# A minibinder against bacterial UDP-2,3-diacylglucosamine hydrolase

The target is bacterial UDP-2,3-diacylglucosamine hydrolase: MNTANTTLFISDLHLSPQEPRITNTFLHFLKIATSADAVYILGDLFEAYVGDDDDSGFMKQVTEAVTQFTKNGPPTFFMRGNRDLLVGKKWMQRSGMQLLEDPTVINLYQQKIILAHGDALCTDDTAHQRYRYWMQQPWVQKILLSLPLSLRRWIANRMRQKSQTHYSEQDLKKWDVVDNAVLALFKKYNVQTLIHGHTHKPAIHSYENAKRIVLDTWHQHGSYLEISRDGAMQTKFLEH

The starting minibinder is: MKKLNLEDYFDEDGGFKVYQDEDGYVIFEYKGKEYLQPVRFDKDDIDEEIIKNVKKLLKAFVKYILKQ

All structures and binding changes described here are computed predictions, not laboratory measurements.

## The strands and their connecting loops

With Y25L + A60E, the binder likely ranks far below its parent, the best design so far, which here is the starting sequence. In the parent, binder Y25 on the second strand rests against target Y131 and M159, while binder A60 on the helix grazes target I143, S146 and L147. The candidate has no reliable bound pose, so any explanation is an inference: leucine removes a broad aromatic face, and glutamate brings a charge to a mostly nonpolar patch. Neither edit is kept.

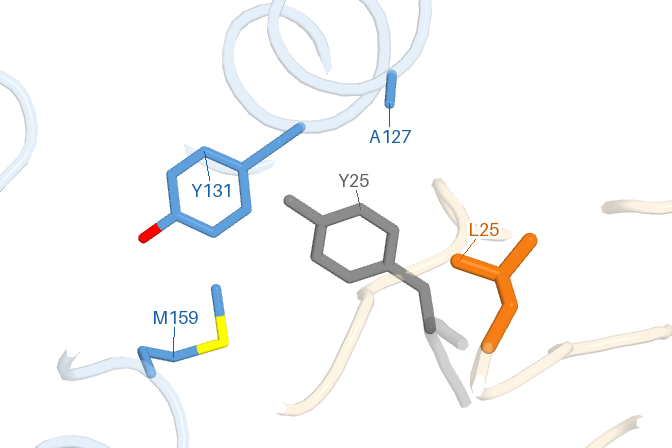
Y25L laid onto the parent's pose near target A127, Y131 and M159, with the old side chain in gray, the new one in orange and target residues in blue. Only one of the repeated predictions is pictured each time, with dashes for its possible hydrogen bonds; the text follows the consensus of the predictions, so the two can differ.

When E22D + R40H + F41L is introduced, the predicted complex is much weaker. Binder R40, on the fourth strand, originally lies against target M159, whereas binder E22 and F41 only brush target R130 and R158, respectively. All three replacements are smaller and may fall short of these neighbors, but the candidate cannot be placed confidently enough to tell. The parent stands.

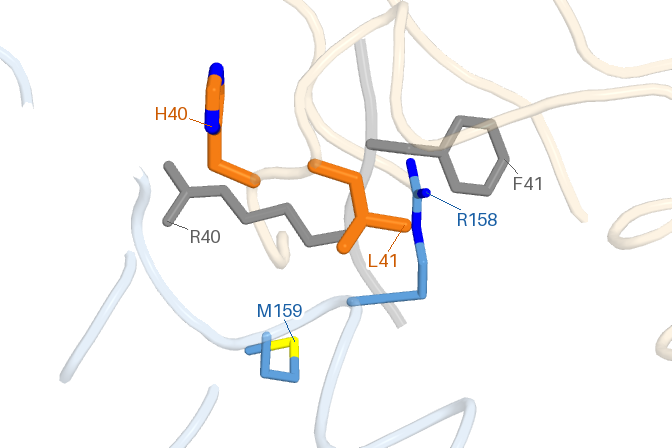
R40H + F41L overlaid on the parent's pose, beside target R158 and M159.

If you make L36M + P38G in this binder, predicted binding drops sharply. In the parent, L36 on the third strand meets target Y131 and W134, and the binder's loop residue P38 nestles among target M135, L144 and I155. No convincing complex emerges after the edits, and both are discarded. Glycine may leave a hydrophobic gap and loosen the loop, while flexible methionine may fit the aromatic rings less snugly than leucine.

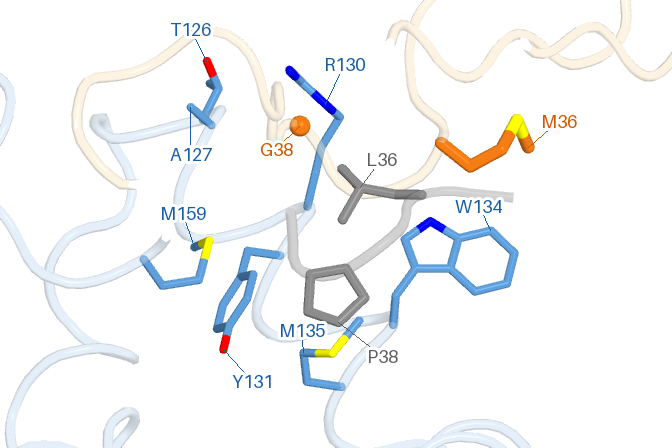
L36M + P38G on the parent's pose, with target T126, A127, R130, Y131, W134, M135 and M159.

## The helix and the interface rim

With N53R + Y64K, the binder is expected to rank well below the parent. Both positions are on the binder's helix, where N53 contacts target L151 and W154, and Y64 contacts target W139 and I143. Long, positively charged side chains plausibly suit these nonpolar surfaces poorly, although the candidate's pose is too uncertain to show how. The parent is retained.

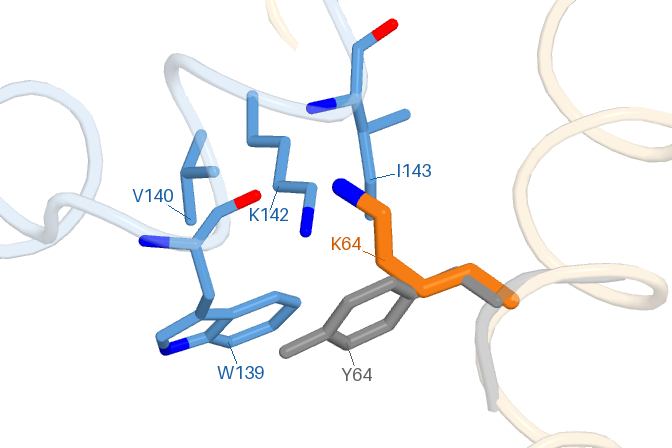
Y64K superimposed on the parent's pose near target W139, V140, K142 and I143.

When G14F + R40Q is introduced, the modelled complex is tighter. Binder position 40 trades arginine's contact with target M159 for glutamine's contact with target K162, and binder F61 gains packing against target I143. A neutral amide may sit more comfortably beside lysine than arginine would. Binder loop position 14 has no persistent target contact as either glycine or phenylalanine, yet it could act through the fold, so neither edit can take sole credit. This candidate becomes the parent.

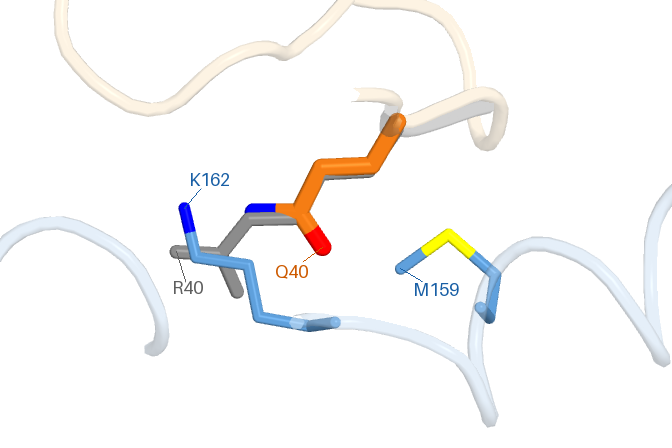
R40Q with target M159 and K162.

If you make D45F + L57D in the new parent, binding is predicted to fall steeply. Binder D45 lies in a loop with no lasting target contact, but binder L57 on the helix meets target L147. Burying aspartate against leucine would strip water from a charge without supplying a partner, which makes L57D the likelier culprit. No dependable pose is available to confirm this, and both edits are dropped.

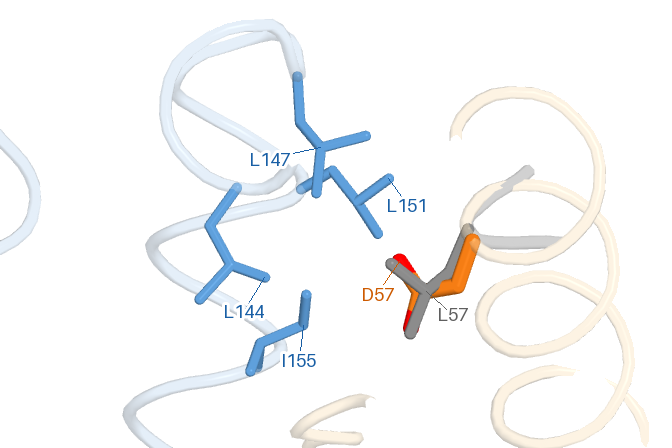
L57D placed on the parent's pose among target L144, L147, L151 and I155.

## Around target R130, Y131 and W154

With L36Y + V39Y + E49Y, the binder likely ranks far beneath the parent. Before the edits, binder L36 sits against target Y131 and W134. Binder V39 and E49 both touch target W154, with E49 also hydrogen bonding to it. Three bulky tyrosines may crowd a surface already lined with large rings. The candidate finds no well-defined pose and is set aside.

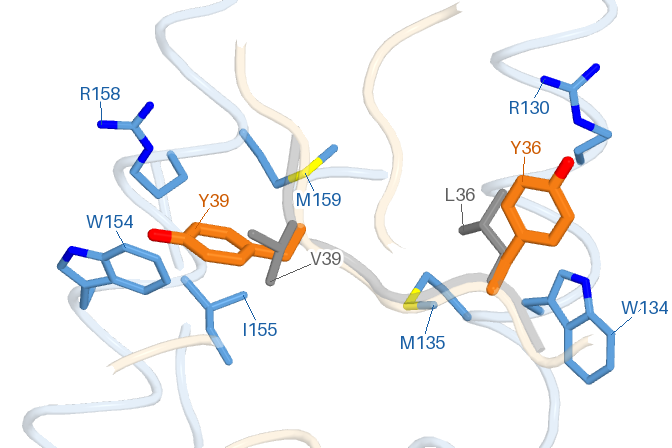
L36Y + V39Y on the parent's pose, with target R130, W134, M135, W154, I155, R158 and M159.

When D23M + Y25V + E49I is introduced, the computed complex is far weaker. The parent's D23 touches target A127 and forms a salt bridge with target R130, its Y25 leans on target Y131, and its E49 hydrogen bonds to target W154. The nonpolar replacements cannot reproduce those polar interactions, and valine has much less reach than tyrosine. These losses may explain why no credible pose remains. The parent is unchanged.

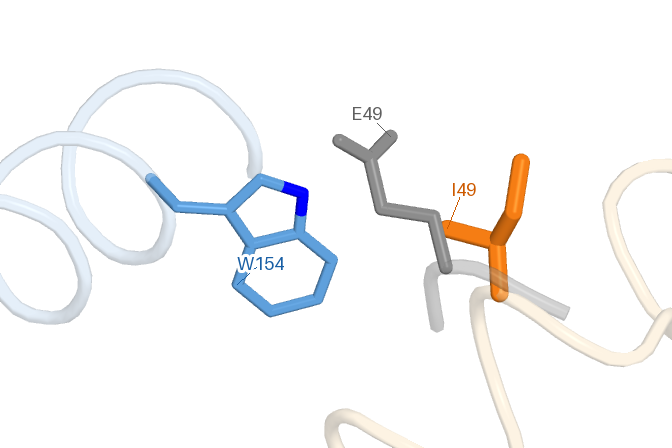
E49I overlaid on the parent's pose next to target W154.

If you make Y25E + E34Q + Q40R, expected binding goes down greatly. In the parent, Y25 contacts target Y131, E34 skims target W134, and Q40 contacts target K162. The candidate's placement is unresolved, and it is not kept. Since the starting binder accommodates R40, suspicion falls more on the exchange of its aromatic Y25 for a carboxylate. Leucine, valine and glutamate at this position all accompany large losses, though always alongside other edits.

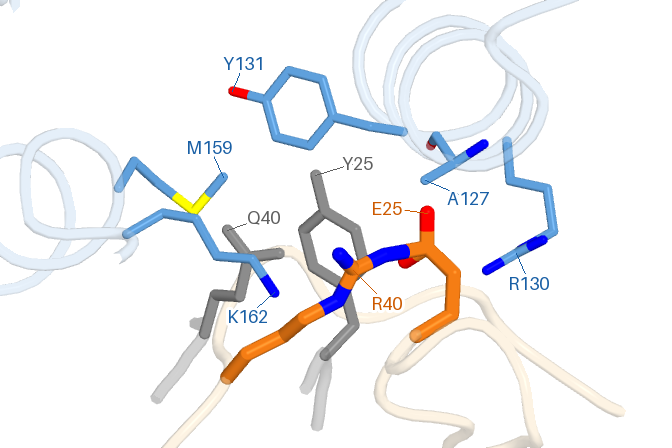
Y25E + Q40R on the parent's pose, with target A127, R130, Y131, M159 and K162.

## The margins of the sheet

With E34K + Q37N, the binder is predicted to rank much lower than the parent. Binder E34 and Q37 make only glancing contact with target W134 and M135, respectively, and the candidate yields no trustworthy pose. Such light contacts do not explain so large a loss. Reversing a charge or shortening a loop side chain might disturb the binder itself. Neither edit carries forward.

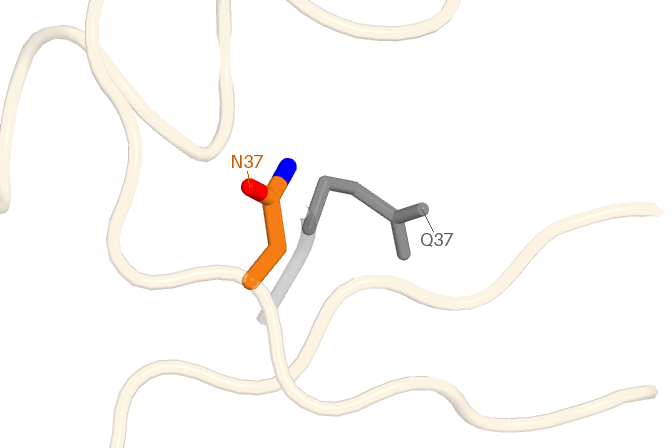
Q37N laid onto the parent's pose, with no target residue close enough to be drawn.

When D21W + Q40Y + E49Y is introduced, the predicted complex weakens greatly. The parent's D21 forms a salt bridge with target R130, whereas the candidate's W21 has no stable target partner. The binder also adopts a different pose: its position 40 moves from target K162 to target K89, M92 and Q93, and its position 49 from target W154 to target K71. Losing the salt bridge and the hydrogen bond to target W154 may remove interactions that set the binder's orientation. The parent stays.

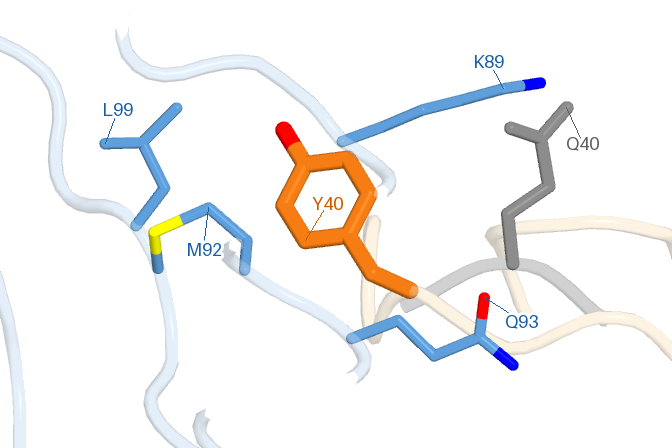
Q40Y with the parent laid onto the candidate's pose, near target K89, M92, Q93 and L99.

If you make P38Y + Q40W, modelled binding falls by a wide margin. The parent's compact P38 fits against target M135, L144 and I155, and its Q40 lies along target K162. The new contacts cannot be assigned with confidence, and the edits are rejected. Both glycine and tyrosine at binder position 38 accompany large losses, suggesting that proline's size and backbone constraint matter, although neither is tested alone.

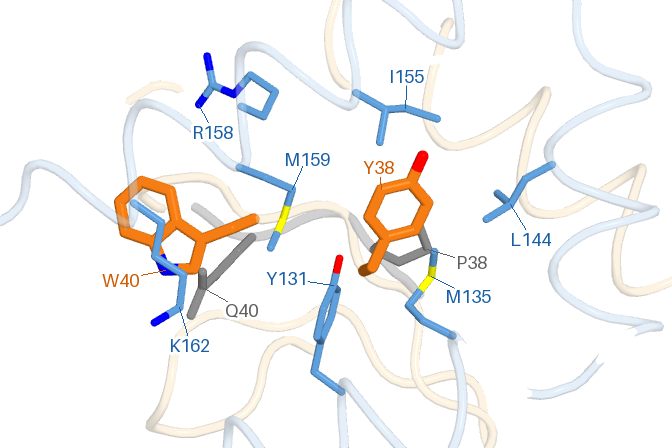
P38Y + Q40W with target Y131, M135, L144, I155, R158, M159 and K162.

## Near target R158 and beyond the contact surface

With F14S + Q40Y + L66K, the binder likely ranks below the parent. Binder Y40 keeps the contact with target K162 and adds a backbone hydrogen bond to target R158, while binder Y25 also reaches target K162. Binder positions 14 and 66 have no steady hold on the target before or after. The added contacts do not account for the decline, which might reflect how the loss of two hydrophobic side chains affects the binder's fold. The edits are left behind.

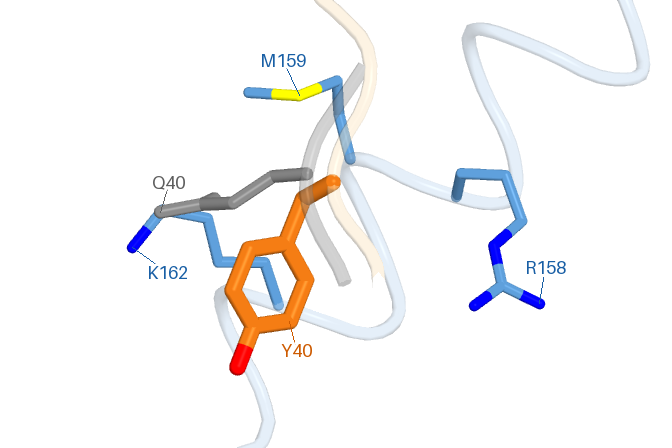
Q40Y beside target R158, M159 and K162.

When D13Y + Q40R + K59D is introduced, the complex is predicted to be tighter. The restored binder R40 gives up glutamine's packing against target K162 and only grazes target R158 and M159. Binder positions 13, in a loop, and 59, on the helix, make no sustained target contact in either form. Elsewhere, binder I65 now meets target W139, so a subtle adjustment of the helix may contribute, but the gain cannot be assigned to any one edit. This candidate becomes the parent.

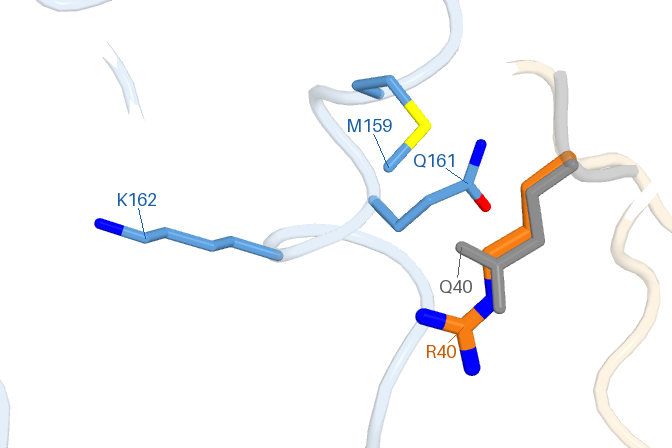
Q40R beside target M159, Q161 and K162.

If you make L36Y + I50F in this parent, predicted binding goes down sharply. Binder L36 contacts target R130, Y131 and W134; tyrosine adds a hydrogen bond to R130 but loses Y131. Binder F50 retains isoleucine's partners, target W154 and R158. Binder D45 gains a backbone hydrogen bond to target R158, while binder L57 loses target L147. The larger rings may displace hydrophobic packing that the new hydrogen bonds cannot replace. Neither edit is adopted.

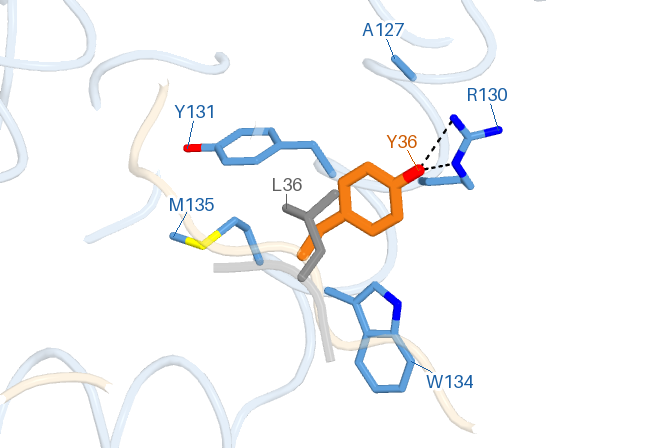
L36Y with target A127, R130, Y131, W134 and M135.

## The whole interface

The best design overall carries D13Y + G14F + K59D, with position 40 back at its original arginine. It has a confidently modelled interface and is predicted to bind better than the starting design.

Its sequence is: MKKLNLEDYFDEYFGFKVYQDEDGYVIFEYKGKEYLQPVRFDKDDIDEEIIKNVKKLLDAFVKYILKQ

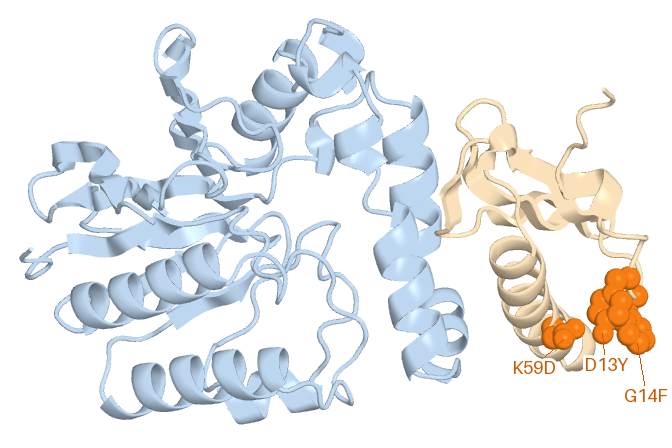
The final complex, with the target in pale blue, the binder in pale orange and side chains that differ from the start as orange spheres.

The predictions favor a binder that covers the target's hydrophobic helical surface with closely fitting side chains. On the binder's sheet and loops, this means aromatic Y25 against target Y131 and M159, aromatic Y35 against target W134 and W139, and aliphatic L36 against target Y131 and W134. The binder's compact P38 fits among target M135, L144 and I155, with its small V39 beside target W154 and I155.

Along the binder's helix, E49, I50 and N53 gather around target W154, K56 lies against target L151, and nonpolar L57 meets target L147. The binder's hydrophobic F61, Y64 and I65 cover the patch around target W139 and I143. At the edge, acidic binder D21 pairs with target R130, while binder D23 rests on target A127.

Because every candidate combines edits, preferences at single positions remain inferences. Taken together, the predictions favor keeping these contacts and avoiding new charges at binder positions 25, 57 and 64, larger rings at 36, 38, 39 and 50, and replacement of the acidic residues at 21, 23 and 49. The retained edits all lie outside the steady contact surface, so the predictions favor exploring the surrounding scaffold while preserving the central fit.